A binder for this site has to cover an oily surface while satisfying the polar groups scattered around it. The target, a bacterial helix-turn-helix domain protein, presents a patch of leucines and a phenylalanine, bordered by the edge of a short strand and the start of its own chain. Burying the greasy side chains is favorable, but any polar group that loses its water needs a new partner.

The target sequence: MLQHLGQTIRTLRKHKHITLNEFAAKLNVSPGYLSNLETAKTDTITLDLLQKLQEELNLFPALTQETDSQHHELHFRLQRLCQVLQQVHDTAPELANFFIAHVEKGLEIYSSS

The starting binder: DDDLTVEIEVDGDDPTITLRAKEADLEKVKKLFRRLFREVRSNPSLSKKIRKKIIKKLKLLKRFFKELVKLSQ

Backbone model:
């Protein structure tokens, strides 16, 4: 079962020109583990990793709408927010800049913990 | 010594689900998840919050498994 998954991961990763080390870092796994997964030398995988693989490679297109439903909701919210901020910026740029600055400040505080 | 197992680890409030799979067909997958859902729903050691999280994750994992079986066809 995981043999075919490993082959598909490797094929899709190489098609996207992503190195093993780059992809392992993106997935938050060791390069050794990813290599073992791609060559079917391991028979275990976490659900969290399966989700990350689906998000990065779209391994199973039939799952895109259902697997990513929470991310689709966030995506729609972000898209609408962007549209609204662009409209506000066109007519009241200082107000749009005020909203953007508050988000940037909040993210800065979060990142500096 | 099964070809298909699911391990659920509860450490804190975010359950971890690990799949071990060598060979399985769709009927083995359906049987496994029916057993898993029954065991999780009837386990008195799980809080209501943790039980709900595990069931949600198992539903997602079952959908991945069905696609993994198709990929192996």
């Amino acid at each position: 079962m995981l043999q075919h998954l490993g082959q598909t991961i490797r094929t899709l990763r190489k098609h996207k020109h992503i190195t093993l080390n780059e992809f392992a870092a993106k997935l938050n796994v060791s390069p050794g583990y990813l290599s073992n997964l791609e060559t079917a030398k391991t028979d275990t995988i976490t659900l969290d990793l399966l989700q990350k693989l689906q998000e990065e490679l779209n391994l199973f297109p039939a799952l895109t709408q259902e697997t990513d439903s929470q991310h689709h909701e966030l995506h729609f919210r972000l898209q609408r927010l962007c549209q609204v901020l662009q409209q506000v910026h066109d007519t009241a740029p200082e107000l749009a800049n005020f909203f953007i600055a508050h988000v940037e400040k909040g993210l800065e505080i979060y990142s500096s913990s | 010594d099964d070809d298909l197992t699911v391990e659920i680890e509860v450490d804190g409030d975010d359950p971890t689900i690990t799949l071990r799979a060598k060979e399985a067909d769709l009927e083995k997958v359906k049987k496994l998840f029916r057993r898993l859902f029954r065991e999780v729903r009837s386990n008195p050691s799980l809080s209501k919050k943790i039980r709900k999280k595990i069931i949600k994750k198992l539903k997602l994992l079952k959908r991945f498994f069905k696609e993994l079986v198709k990929l192996s066809q």

All the structures here are computed, and every verdict on binding is drawn from those models, with nothing measured at the bench.

The binder's second strand initially pairs with the target's strand, with backbone hydrogen bonds from Ile17, Leu19 and Ala21 to target Leu47, Ile45 and Asp43. Just beyond it, binder Lys22 bonds to the backbone of target Met1. The binder's second helix lays Phe64, Leu68 and their neighbors across the oily patch. Each candidate is compared with the parent sequence, meaning the best design up to that point.

The first candidate combines Ile17Leu, Lys62Arg and Lys70Ile, and is predicted to strengthen binding. Leu17 keeps isoleucine's backbone bond and packing with target Leu47, while helix positions 62 and 70 have no lasting target contact before or after. Elsewhere, binder Ser72 gains a hydrogen bond to the backbone of target Met1. A subtle change in fit may be responsible, though no single mutation can take the credit. All three pass into the parent sequence.

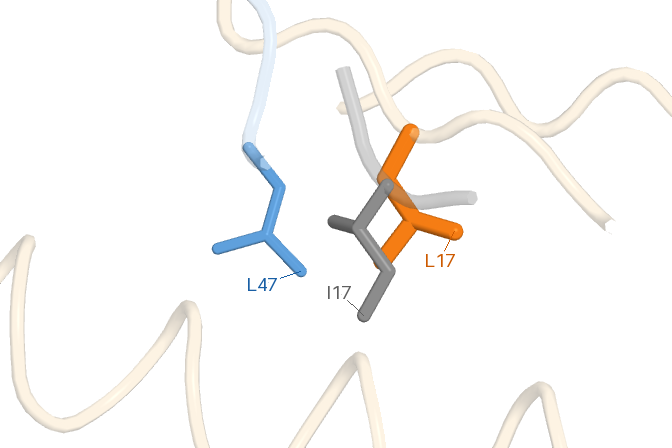
Ile17Leu beside target Leu47, with the old side chain in gray, the new one in orange and the target in blue. Dashes in these pictures mark polar contacts in a single prediction; some don't hold up in repeat predictions, and the text doesn't count them.

Next come Thr18Tyr, Leu60Met and Leu71Ile, which together are expected to hurt. Tyr18, on the strand, rests against target Thr46, and Met60 retains leucine's contacts with target Leu47 and Gln51. But Ile71, near the helix's end, no longer reaches target Leu5, and binder Arg20 loses its packing against target Thr44. Isoleucine branches close to the backbone, which may suit this spot poorly. The mutations are dropped.

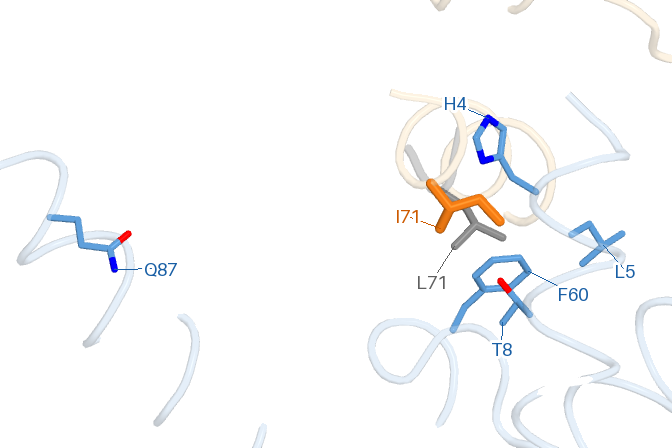
Leu71Ile with target His4, Leu5, Thr8 and Phe60.

With Leu60Thr, Phe64Tyr and Leu71Met, predicted binding stays about level. The smaller Thr60 gives up target Gln51 but still meets Leu47. Tyr64 covers the same ground as phenylalanine: target Leu47, Leu50, Gln51, Gln54, Phe60 and Leu63. Met71 keeps leucine's partners and adds target Thr8, while binder Leu68 picks up target Leu50. Small gains and losses may cancel, and the parent sequence stands.

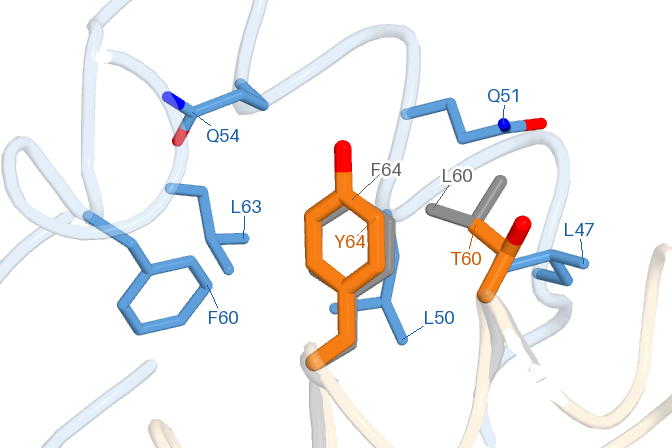
Phe64Tyr and Leu60Thr near target Leu47, Gln51 and Phe60, with the old binder overlaid on the new pose.

Lys57Ile, Glu67Gln and Ser72Pro are predicted to weaken binding severely. No reliable bound arrangement emerges, so only the old contacts offer clues. Lys57 lies against target Leu47, Glu67 against target Phe60 and Leu63, and Ser72 bonds to target Met1. Proline lacks serine's hydroxyl and tends to disrupt helices, making it one plausible culprit, but this rejected set does not separate the three.

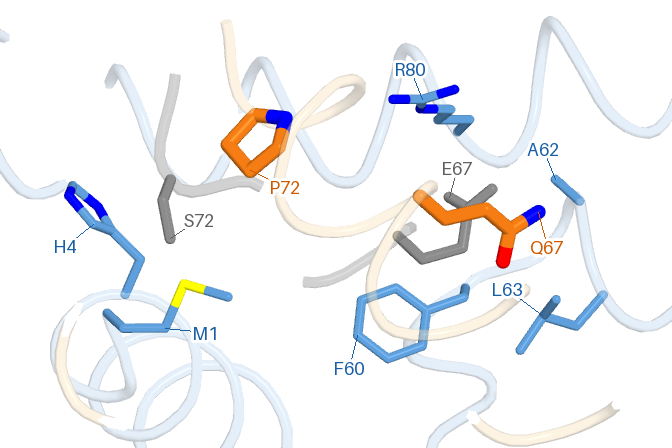
Glu67Gln and Ser72Pro near target Met1, His4, Phe60 and Leu63, with the candidate overlaid on the earlier pose.

A candidate carrying Glu67Ile, Leu71Phe and Ser72Asn is predicted to diminish binding. Ile67 keeps glutamate's partners, and binder Thr18 gains contact with target Thr46. Phe71, however, touches only target His4, losing Leu5 and Phe60, and Asn72 sits against target Met1 and His4 without serine's hydrogen bond. The rigid ring may be unable to settle where leucine does. None of these is kept.

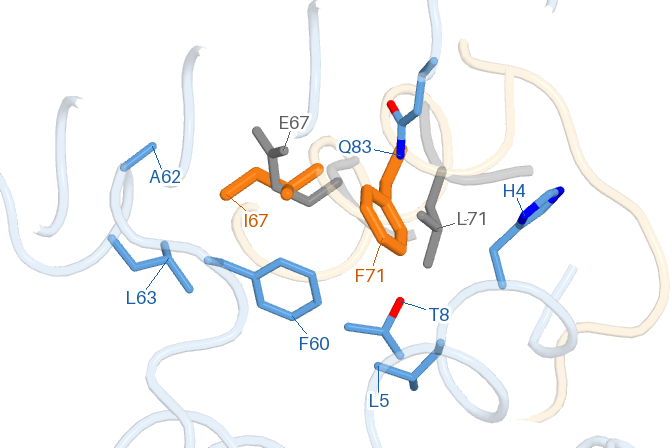
Leu71Phe and Glu67Ile with target His4, Leu5, Phe60 and Leu63.

Ala24Val, Lys57Leu and Leu68Glu are expected to hurt badly, and they too are discarded. The complex cannot be modelled with confidence. In the parent sequence, loop residue Ala24 only grazes target Met1, Lys57 meets target Leu47, and Leu68 nestles against target Leu5 and Phe60. Putting a carboxylate among those hydrocarbons should be costly, although replacing Lys57 may also matter.

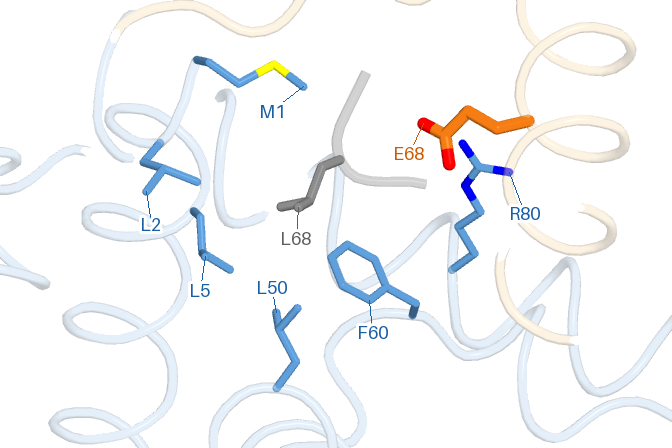
Leu68Glu near target Leu2, Leu5 and Phe60, with the candidate overlaid on the earlier pose.

The loop mutations Glu23Ile and Ala24Arg are predicted to weaken binding sharply. Both positions merely brush target Met1, before and after. The losses appear next door, where binder Ala21 stops packing against Met1 and Lys22 loses its backbone bond to it. The new side chains may reshape the loop that positions these residues. The parent sequence keeps its original loop.

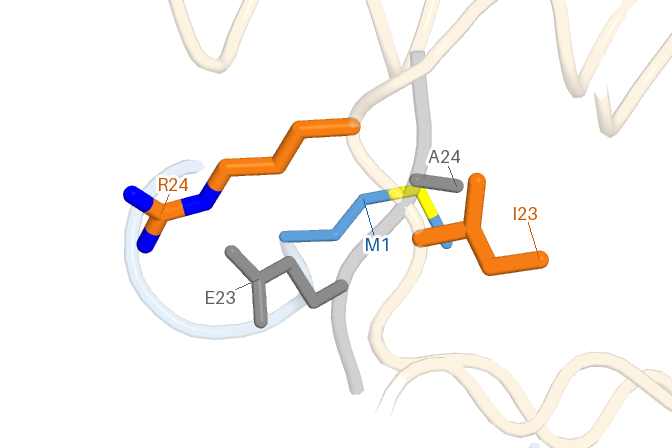
Glu23Ile and Ala24Arg beside target Met1.

Pairing Leu17Arg with Glu67Leu is also expected to hurt greatly, and yields no dependable pose. Arginine brings a charge to a strand position that lies against oily target Leu47, a likely mismatch. Leucine replaces the glutamate beside target Phe60 and Leu63, and its share of the effect is unknown. Neither goes forward.

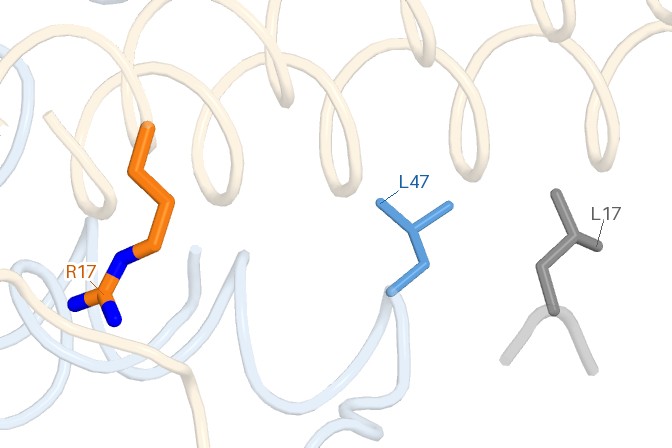
Leu17Arg beside target Leu47, with the candidate overlaid on the earlier pose.

Asp14Lys, Leu60Thr and Arg63Leu make little predicted difference. Lys14, in a loop previously clear of the target, just reaches target Asp48. Thr60 loosens the contact with target Leu47 and Gln51, and binder Leu63 only skims the target's Leu63, where arginine packed against it. These helix positions seem fairly forgiving, but the parent sequence is retained.

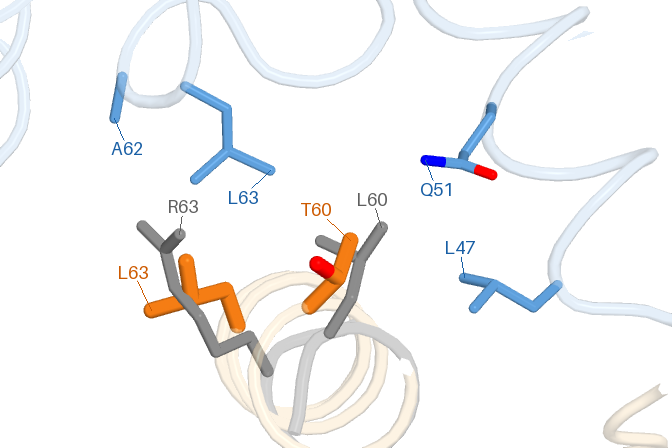
Arg63Leu and Leu60Thr with target Leu47, Gln51 and Leu63.

Leu71Met together with Ser72Glu is predicted to boost binding. Met71 preserves the packing against target His4, Leu5 and Phe60. Glu72 trades serine's bond to target Met1 for hydrogen bonds to the backbone of target Gln3, His4 and Leu5, and lies along Met1 through His4.

This is where the target's first helix begins. A helix's opening turn has backbone NH groups without partners and a partial positive charge, so a carboxylate makes a natural cap. That points to Glu72 as the likelier contributor, though it is not tested alone. Both mutations join the parent sequence.

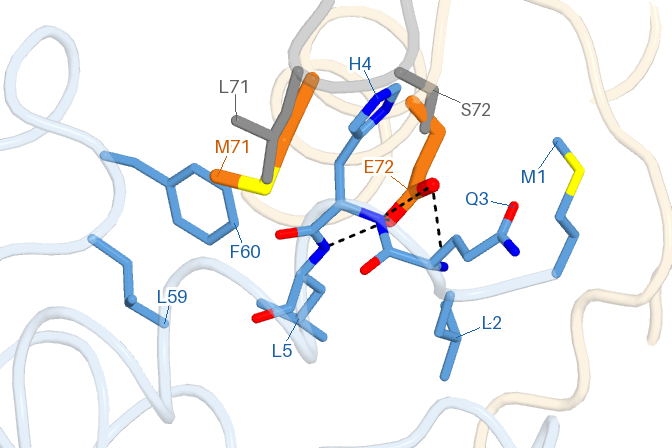
Ser72Glu and Leu71Met with target Met1 through Leu5, and Phe60.

After Leu26Pro and Lys66Arg, predicted binding is essentially unchanged. Position 26 is in the binder's first helix and position 66 in its second, and neither holds a target contact with the old or new side chain. That fits the neutral result, and neither mutation is adopted.

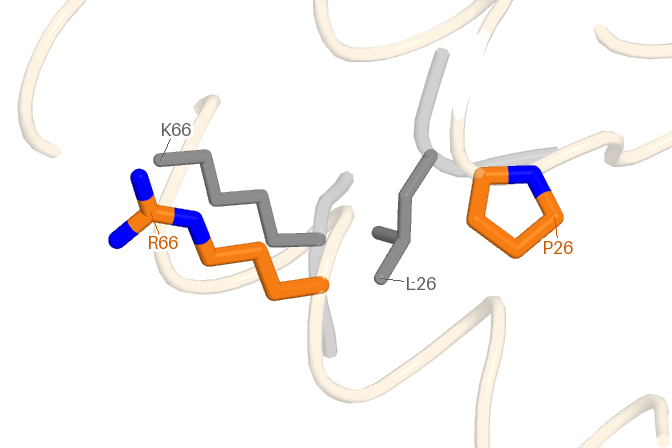
Leu26Pro and Lys66Arg, with no target residue close enough to be drawn.

Thr18Met, Met71Trp and Glu72Thr are predicted to diminish binding markedly. Met18 adds target Thr44 to its contact with Thr46, and the large Trp71 spreads onto target Thr8 and Leu59. Thr72, though, only rests on target Met1 and His4, with the capping bonds gone. Extra contact apparently cannot repay that loss, and tryptophan's bulk may carry its own cost. The parent sequence stays.

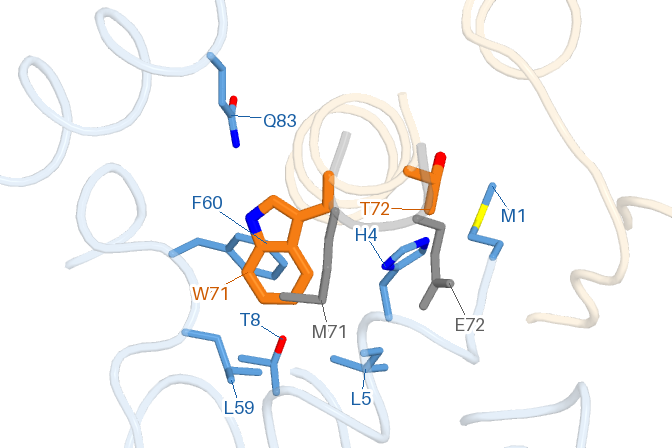
Met71Trp and Glu72Thr near target His4, Leu5, Thr8 and Leu59, with the old binder overlaid on the new pose.

The combination of Phe64Tyr, Leu68Tyr and Glu72Lys is expected to hurt. Tyr64 again matches phenylalanine's contacts. Tyr68 keeps leucine's partners, adds target Met1 and His4, and hydrogen bonds to the backbone of Met1 and Leu5. Meanwhile Lys72 touches only target Met1, and binder Met71 slips off target Leu5. The tyrosine's bonds seem not to replace the glutamate cap, and the set is left behind.

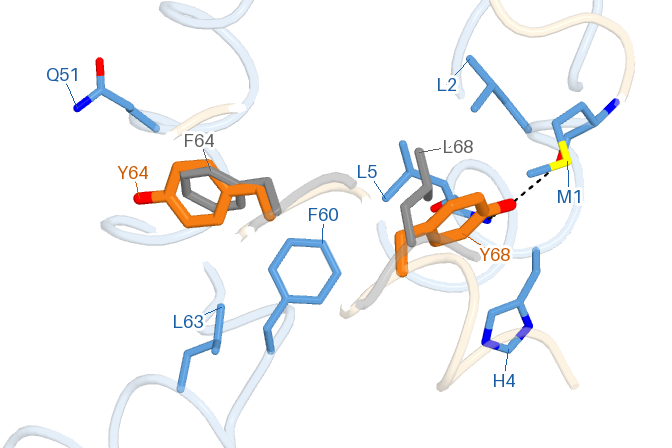
Phe64Tyr and Leu68Tyr with target Met1, Leu5, Phe60 and Leu63.

Met71Ser and Glu72Asn are predicted to weaken binding as well. Little Ser71 leaves target Leu5 and scarcely reaches His4 and Phe60. Asn72, shorter than glutamate and neutral, contacts only target Met1. Greasy packing and the cap disappear together, so either could explain the decline, and the parent sequence holds.

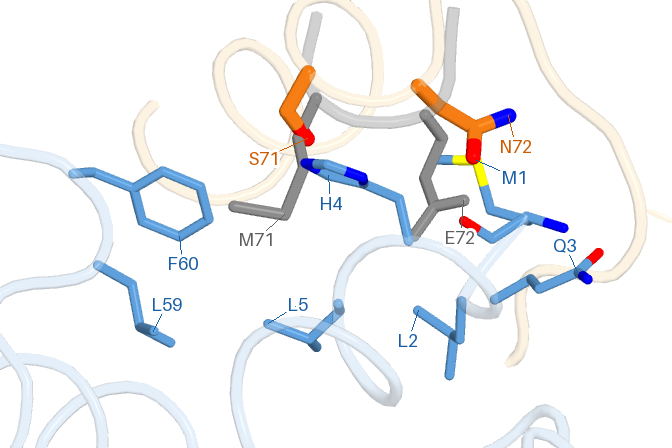
Glu72Asn and Met71Ser with target Met1 through Leu5, and Phe60.

For Leu19Asn with Glu67Arg, the prediction is much weaker binding, with no trustworthy bound model. Leu19 bonds to and packs against target Ile45 in the middle of the paired strand, where polar asparagine, a poor strand former, probably fits badly. Arg67 also reverses the charge beside target Phe60 and Leu63. The pair is rejected without revealing which matters more.

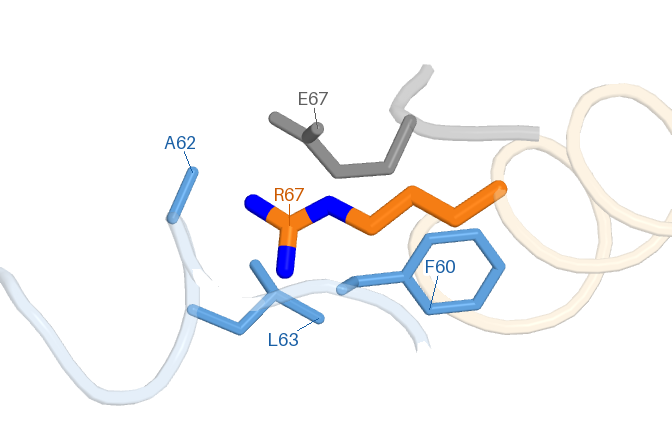
Glu67Arg near target Phe60, Ala62 and Leu63, with the candidate overlaid on the earlier pose.

Arg63Thr plus Glu72Lys is predicted to diminish binding. Thr63 still touches target Leu63 but loses the salt bridge that arginine makes to target Glu66 in this parent sequence. Lys72 keeps only target His4, and its positive amine cannot accept hydrogen bonds from the helix's opening turn. Binder Met71 gains target Thr8, apparently too little to compensate, and both mutations are dropped.

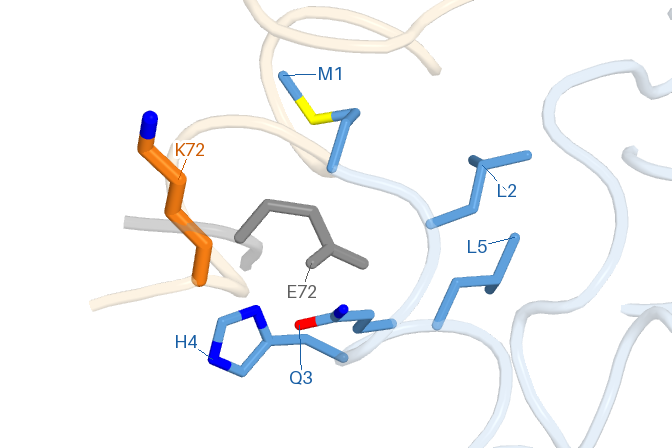
Glu72Lys with target Met1, Leu2, Gln3, His4 and Leu5.

The best design overall therefore carries Ile17Leu, Lys62Arg, Lys70Ile, Leu71Met and Ser72Glu. Its interface is confidently modelled, and it is predicted to bind more strongly than the starting binder.

Its sequence: DDDLTVEIEVDGDDPTLTLRAKEADLEKVKKLFRRLFREVRSNPSLSKKIRKKIIKKLKLLRRFFKELVIMEQ

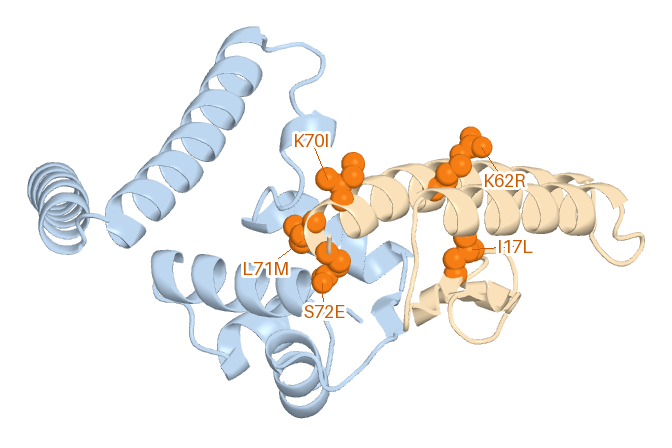
The final complex, with the target in pale blue, the binder in pale orange and the side chains that differ from the start as orange spheres.

For this target, the predictions favor a binder that pairs with the exposed strand, covers the oily patch and caps the first helix. On the binder's strand, that means nonpolar residues at 17 and 19 against target Leu47 and Ile45, followed by a loop that holds Lys22's backbone against target Met1. On its helix, they favor an aromatic ring at 64, leucine at 68, and methionine or leucine at 71 to reach target Leu5 and Phe60. At 72 they favor glutamate, bonding to the backbone of target Gln3, His4 and Leu5. Positions 60 and 63 appear to allow more freedom.

The models argue against charged or polar replacements at 17, 19 and 68, very bulky or very small residues at 71, bulky substitutions in the loop at 23 and 24, and giving up Glu72. Lys57 and Glu67 also look worth keeping, since every candidate that replaces either is predicted to bind less well. Mutations always arrive in groups here, so each of these preferences remains an inference.